# Substitutions in a minibinder against a bacterial Rho-GAP domain-containing protein

The target is a bacterial Rho-GAP domain-containing protein.

Target sequence: MTGEAGAKGLITMSGKQITVTLSESTYKRLTETAHSFAITDEEVISQSMALLLPALESDLPQSEYQDLSKLPLLSDLLLWKVAHSTMDDQRQNALEQLAENQKHRPLTEAEQSELRILMHEAESIMLRKAEASRLLALRGHTVFVPS

Starting binder: MSEKRLDDVVIAVLIRKALRAYRKSRDKESDLRGNDKLKIILKKLMRFFFITPDNMSPEEIKAELVAMFGDEDPELGKILSDYFDSDDDFLLDE

Every structure and binding outcome here comes from prediction, and none has been measured.

## Asp8Phe+Leu32Gln

With Asp8Phe+Leu32Gln in place, the binder is predicted to bind more loosely. Its Asp8, on helix 1, normally hydrogen-bonds to the backbone of target Val143 and Phe144, which a phenyl ring cannot do. Binder Leu32, in a loop, only grazes target Gln102 and Gln112. The variant has no reliable pose, so Asp8Phe is just the likelier suspect. The starting binder remains the working design.

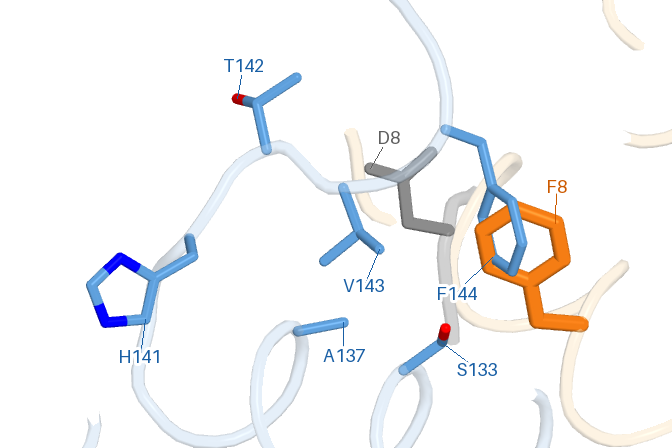
Asp8Phe laid onto the earlier pose near target Val143 and Phe144, with the old side chain gray, the new one orange and target residues blue. In every panel, a dashed line is a polar contact in that particular model; the text follows the consensus of the predictions, so the two can differ.

## Met46Gln+Phe49Ser

Against the working design, Met46Gln+Phe49Ser is computed to bind better. On binder helix 2, Met46 rests against target Gln92, Leu95, Ala122 and Met126; glutamine keeps the Met126 contact and hydrogen-bonds to Gln92. Binder Phe49 hardly reaches target Lys129, whereas Ser49 bonds to it through its own backbone and touches Met126. Binder Phe50 also gains contact with target Thr86. Either substitution could be responsible, and both carry forward.

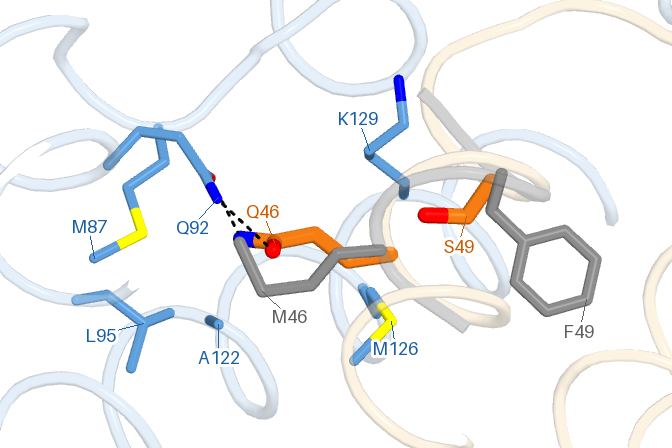
Met46Gln+Phe49Ser with target Gln92, Leu95, Met126 and Lys129.

## Arg26Gln

In the Arg26Gln variant, the predicted hold on the target is much weaker. Arg26, on binder helix 1, forms a salt bridge with target Glu123. No dependable pose emerges with glutamine, probably because a neutral amide cannot replace that charge pairing. Arg26 stays.

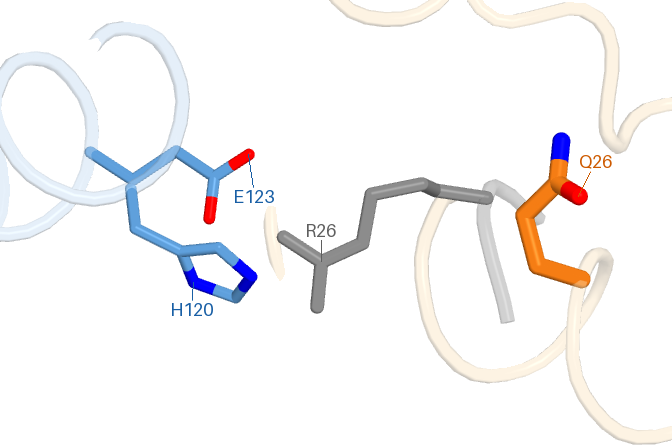
Arg26Gln laid onto the earlier pose beside target His120 and Glu123.

## Arg26His

Swapping in Arg26His is expected to leave a far weaker binder. Histidine is shorter than arginine and mostly uncharged at neutral pH, making it a poor partner for target Glu123. The pose is again uncertain, which supports the idea that this position needs reach and positive charge. The substitution is dropped.

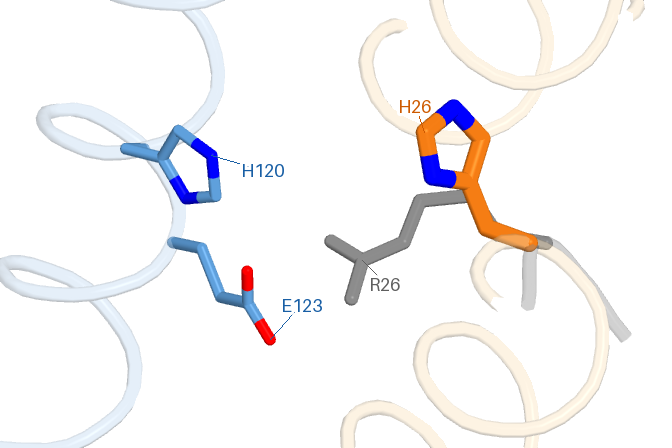
Arg26His with target His120 and Glu123.

## Arg20Asp

Arg20Asp appears to impair predicted binding severely. Arg20, on binder helix 1, lies against target Glu57 and forms a salt bridge with Asp59. Aspartate would bring negative charge to this acidic loop, so repulsion is a plausible reason the model cannot settle on a pose. Arg20 is retained.

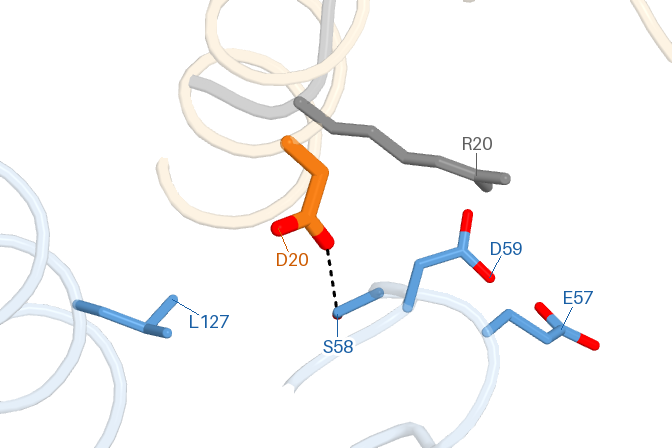
Arg20Asp by target Glu57, Ser58 and Asp59.

## Asp8Glu+Tyr22Leu

For Asp8Glu+Tyr22Leu, the predicted binding outlook is strongly negative. Glutamate keeps the charge of binder Asp8, but its extra methylene may misalign the bonds to the backbone of target Val143 and Phe144. On the same helix, leucine removes the Tyr22 ring that leans on target Glu123 and the hydroxyl that bonds to it. Without a trustworthy pose the effects can't be separated, and neither substitution is kept.

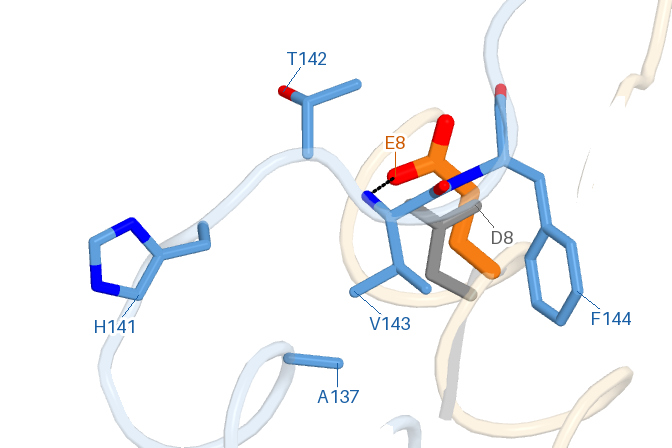
Asp8Glu near target Thr142, Val143 and Phe144.

## Phe50Tyr

Once Phe50Tyr is made, the binder is modelled as binding more tightly. Phe50, on binder helix 2, sits against target Thr86, Met87, Ile125 and Lys129. Tyrosine keeps the Thr86 and Lys129 contacts, gives up Ile125 and hydrogen-bonds to the Met87 backbone. The added hydroxyl probably explains the gain, since it anchors the ring to a polar group in the target's loop. Tyr50 joins the working design.

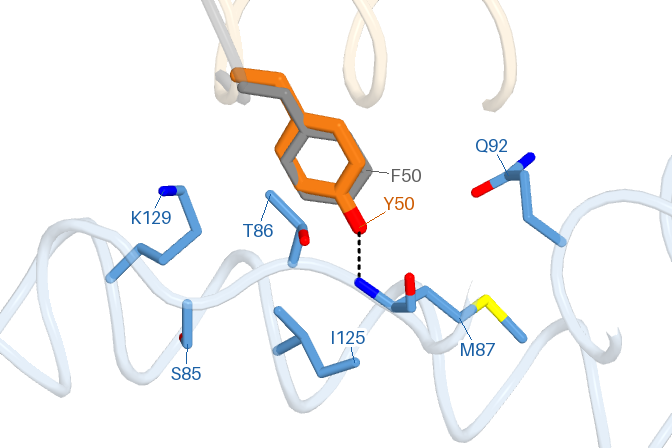
Phe50Tyr among target Thr86, Met87, Ile125 and Lys129.

## Asp8Tyr+Arg26Lys

Compared with the working design, Asp8Tyr+Arg26Lys is predicted to bind far worse. Tyrosine puts a bulky ring where binder Asp8 meets the target backbone. Lysine keeps the charge that binder Arg26 offers target Glu123, but may not reproduce its hydrogen bond to His120. Asp8Tyr is the more drastic change, though no convincing pose is available to check its role. Both are discarded.

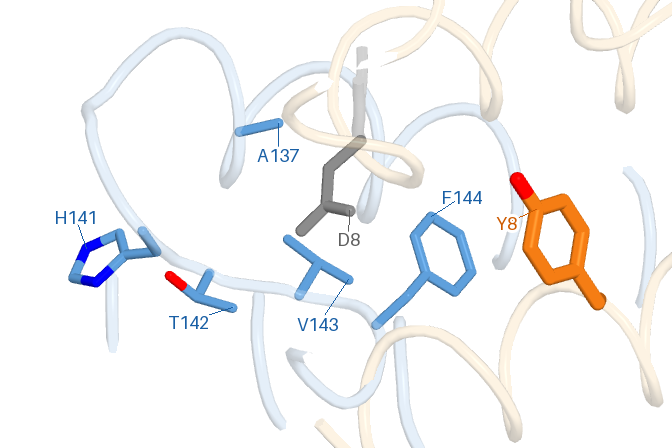
Asp8Tyr laid onto the earlier pose near target Val143 and Phe144.

## Arg26Lys+Asp93Phe

With Arg26Lys+Asp93Phe, the binder's modelled grip is much weaker. Its Asp93, in the C-terminal loop, only brushes target Ser58, so the old contacts say little about why the pose becomes uncertain. Lysine may be a poor stand-in for binder Arg26 in this setting, or the new hydrophobic ring may disturb the tail. The working design is unchanged.

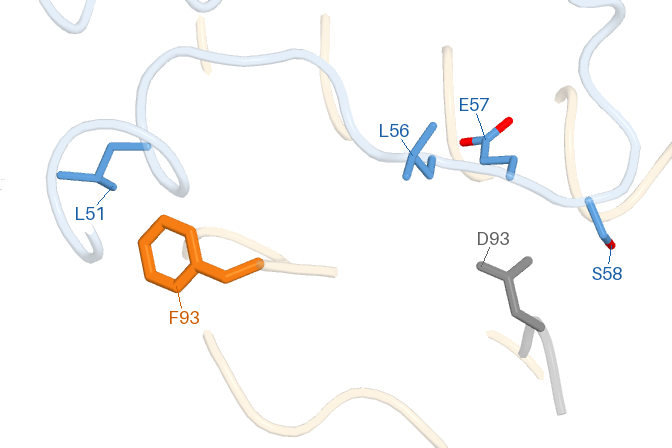
Asp93Phe laid onto the earlier pose near target Leu51, Leu56, Glu57 and Ser58.

## Asp8Arg+Asp27Gly

Introducing Asp8Arg+Asp27Gly should, by prediction, leave a much poorer binder. Arginine replaces the short hydrogen-bond acceptor facing the backbone of target Val143 and Phe144 with a long, positive donor. Binder Asp27 has little contact with target Asp59, but glycine could loosen helix 1. Either might explain the lack of a credible pose, and neither carries forward.

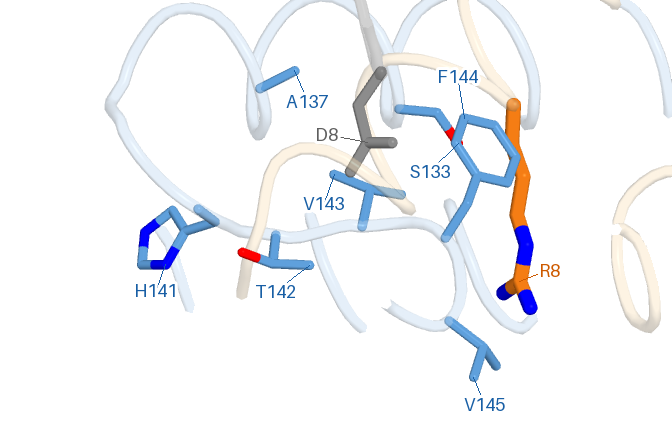
Asp8Arg laid onto the earlier pose near target Thr142, Val143, Phe144 and Val145.

## Lys43Leu

Lys43Leu appears to improve computed binding. Lys43, on binder helix 2, makes only glancing contact with target Glu96, while leucine settles against Leu95. Hydrophobic packing seems to be worth more here than a loose charge pairing, even though binder Arg5 loses a hydrogen bond to the backbone of target Gly140. Leu43 is kept.

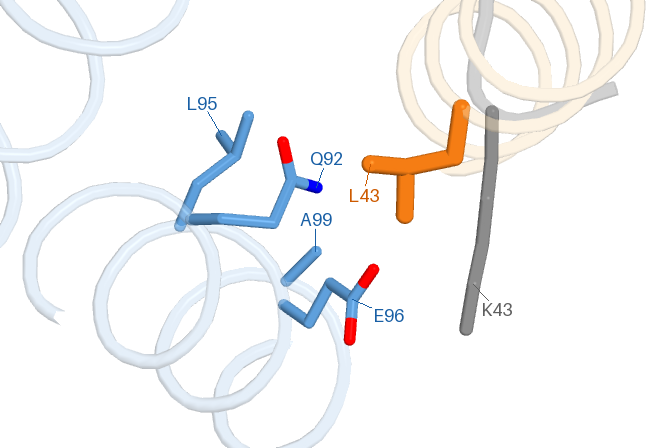
Lys43Leu beside target Leu95, Glu96 and Ala99.

## Asn55Gly

For Asn55Gly, the predicted outlook is roughly neutral. Neither residue at this binder loop position makes lasting contact with the target. Elsewhere, binder Lys4 loses its hydrogen bond to the backbone of target Phe144, at no evident cost. The working design keeps Asn55.

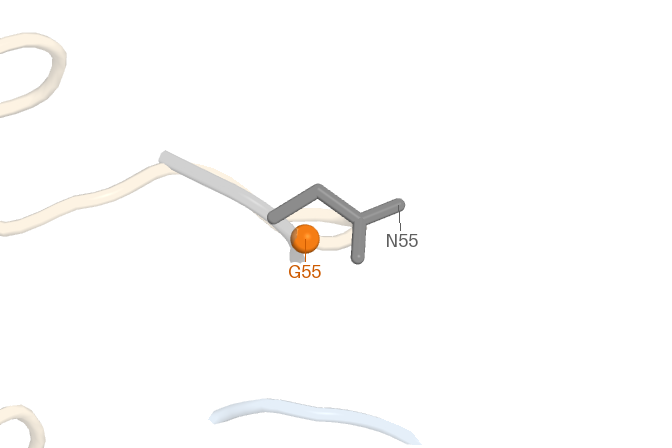
Asn55Gly, with no target residue close enough to draw.

## Ala12Glu

With Ala12Glu in place, the binder is expected to bind far more loosely. Ala12, on its first helix, nestles against target Ser133, Arg134 and Phe144. Arg134 might look like a partner for glutamate, but the variant has no well-defined pose. The likely problem is too little room for a larger, charged side chain. Ala12 stays.

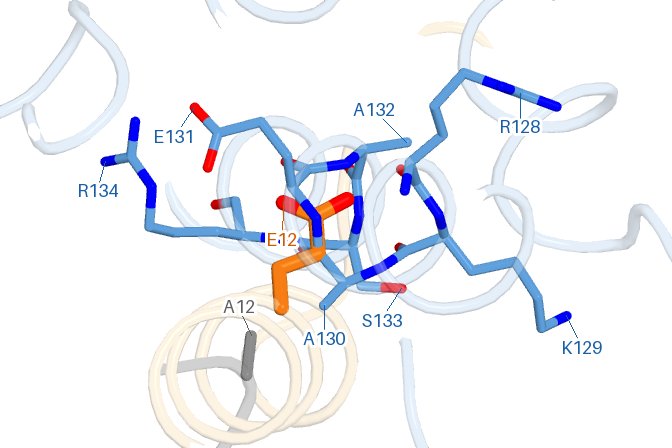
Ala12Glu laid onto the earlier pose near target Ala130, Ser133 and Arg134.

## Arg5Gln+Tyr22Phe

Relative to the working design, Arg5Gln+Tyr22Phe is modelled as binding better. On binder helix 1, Gln5 keeps arginine's contact with target Gly140 and adds hydrogen bonds to the backbone of Ala137 and Leu138, plausibly capping the end of that target helix. Binder Phe22 still leans on target Glu123 without tyrosine's hydrogen bond, so the hydroxyl looks dispensable. The credit can't be divided, and both carry forward.

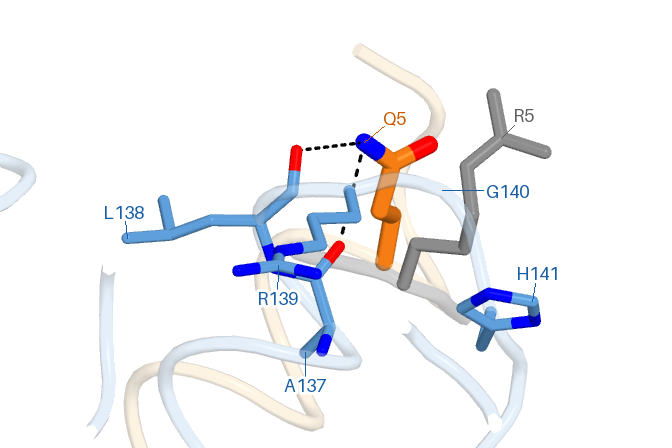
Arg5Gln near target Ala137, Leu138 and Gly140.

## Phe90Ile

In the Phe90Ile variant, the predicted hold on the target is essentially unchanged. This binder loop position has no persistent target contact with either side chain, which fits the flat result. Phe90 remains.

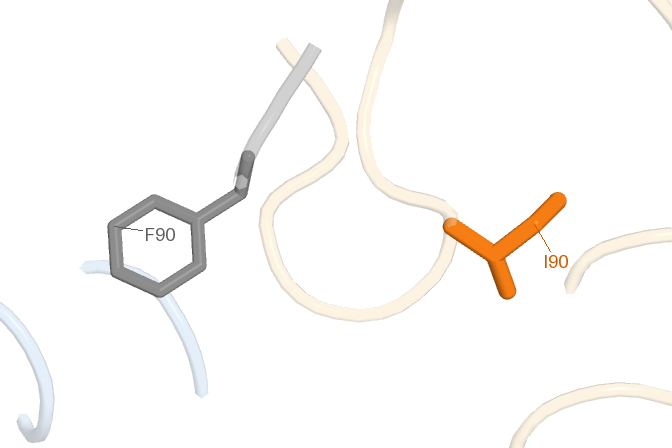
Phe90Ile with the old binder laid onto the new pose and no target residue near enough to draw.

## Met1Gln

Swapping in Met1Gln is predicted to leave a binder about as good as before. Its N-terminal methionine only skims target Leu138, and glutamine makes no stable contact, so there seems little to lose. The working design keeps Met1.

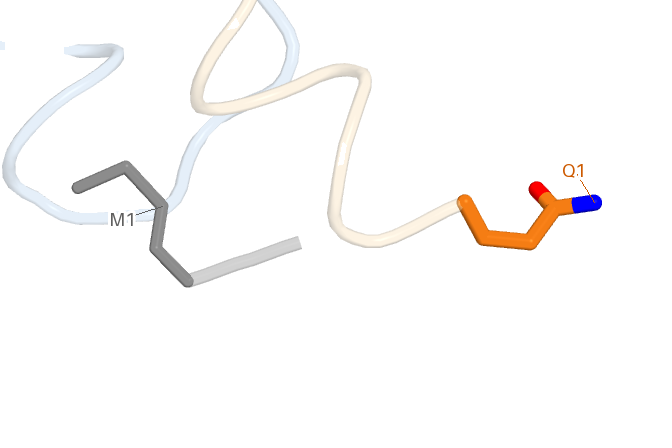
Met1Gln with the old binder laid onto the new pose and no target residue within drawing range.

## Tyr50Leu

Tyr50Leu appears to damage modelled binding badly. Leucine still touches target Thr86 but loses both the Lys129 packing and the hydrogen bond to the Met87 backbone. Elsewhere, binder Arg16 loses a salt bridge with target Glu131, and binder Asp27 ends up near the similarly charged target Asp59. Since phenylalanine is tolerated here, the ring probably matters as well as the hydroxyl. Tyr50 stays.

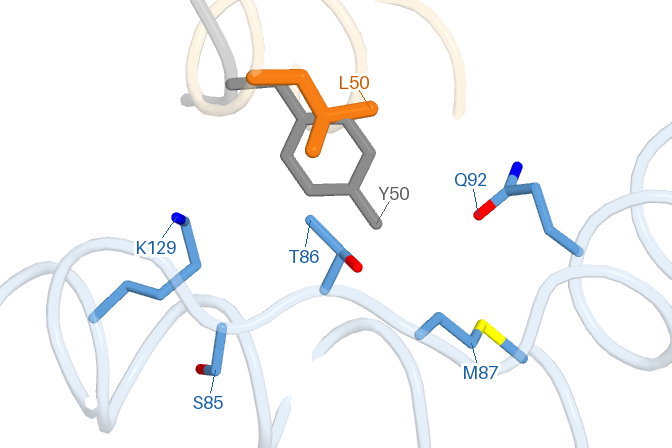
Tyr50Leu with target Thr86, Met87 and Lys129.

## Arg26Lys+Lys39Thr

For Arg26Lys+Lys39Thr, the predicted binding outlook is positive. Binder Lys26 loses the hydrogen bond to target His120, but keeps the Glu123 salt bridge and lies along Met119 and Glu123. On binder helix 2, Thr39 preserves lysine's bond to target Gln102 and its contact with Met119, while trading Leu115 for Ala99.

Helix 1 contacts shift too. Binder Ile15 gains target Ala130 and binder Arg23 bonds to target Ser124, while binder Leu19 loses target Glu123. Binder Arg16 gives up target Ala55 and Glu57 and approaches the positively charged Arg134.

Both substitutions are kept. Arg26Lys also appeared in two designs that fared poorly, so its effect may depend on its partners or the surrounding sequence. Neither substitution is isolated here.

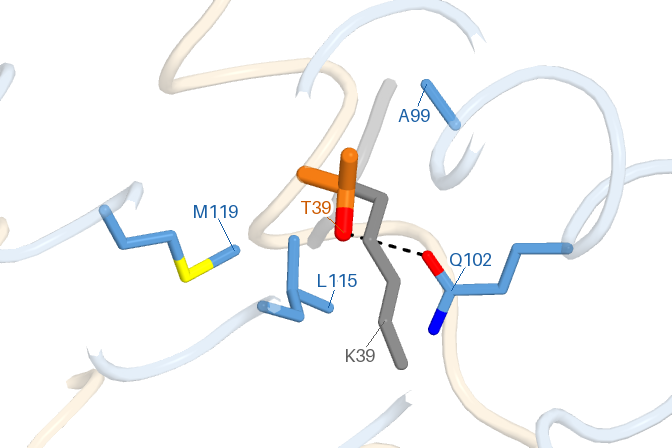
Lys39Thr among target Ala99, Gln102, Leu115 and Met119.

## The final design

The best design overall carries Arg5Gln+Tyr22Phe+Arg26Lys+Lys39Thr+Lys43Leu+Met46Gln+Phe49Ser+Phe50Tyr. It is predicted to bind far better than the starting binder, with a confidently modelled interface.

Final sequence: MSEKQLDDVVIAVLIRKALRAFRKSKDKESDLRGNDKLTIILLKLQRFSYITPDNMSPEEIKAELVAMFGDEDPELGKILSDYFDSDDDFLLDE

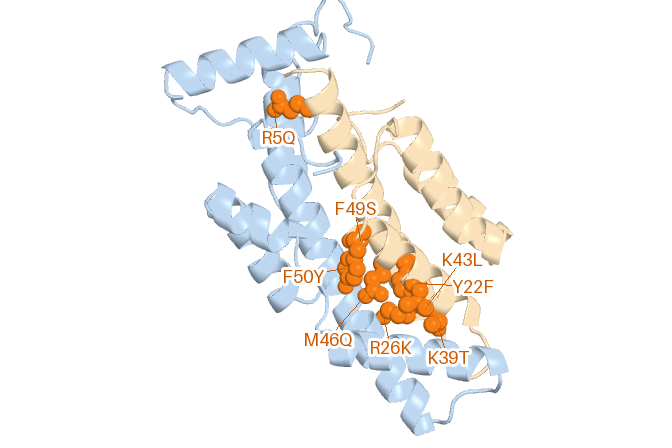
The whole final complex, with the target pale blue, the binder pale orange and side chains that differ from the start as orange spheres.

## What this target wants

On binder helix 1, the predictions favor aspartate at position 8, facing the backbone of target Val143 and Phe144. Every replacement fared poorly, though always alongside another substitution. Position 12 appears to need a small side chain, with neighboring Val9, Ile11, Ile15 and Leu19 covering the target's surface from Met126 to Phe144. Positive charge is favored at position 20, by target Glu57 and Asp59, and at position 26, by target Glu123. Phenylalanine serves at position 22. Glutamine suits position 5, although its backbone bonds do not persist in the final model.

On helix 2, the predictions favor leucine at position 43 against target Leu95, and tyrosine at position 50, bonded to the target's Met87 backbone. These are the gains traceable to single substitutions. Binder Thr39, Gln46 and Ser49 arrived in paired changes and fit a pattern of polar side chains at the edges of hydrophobic patches. In the final model, the binder loop from Glu29 to Asn35 also engages target Gln102, Gln112 and Arg116, largely through its backbone.

The predictions argue against replacing binder Asp8, putting a bulky acid at position 12, reversing the charge at 20, neutralizing 26 or removing the ring at 50. The substitutions tried at binder positions 1, 55 and 90 make little predicted difference.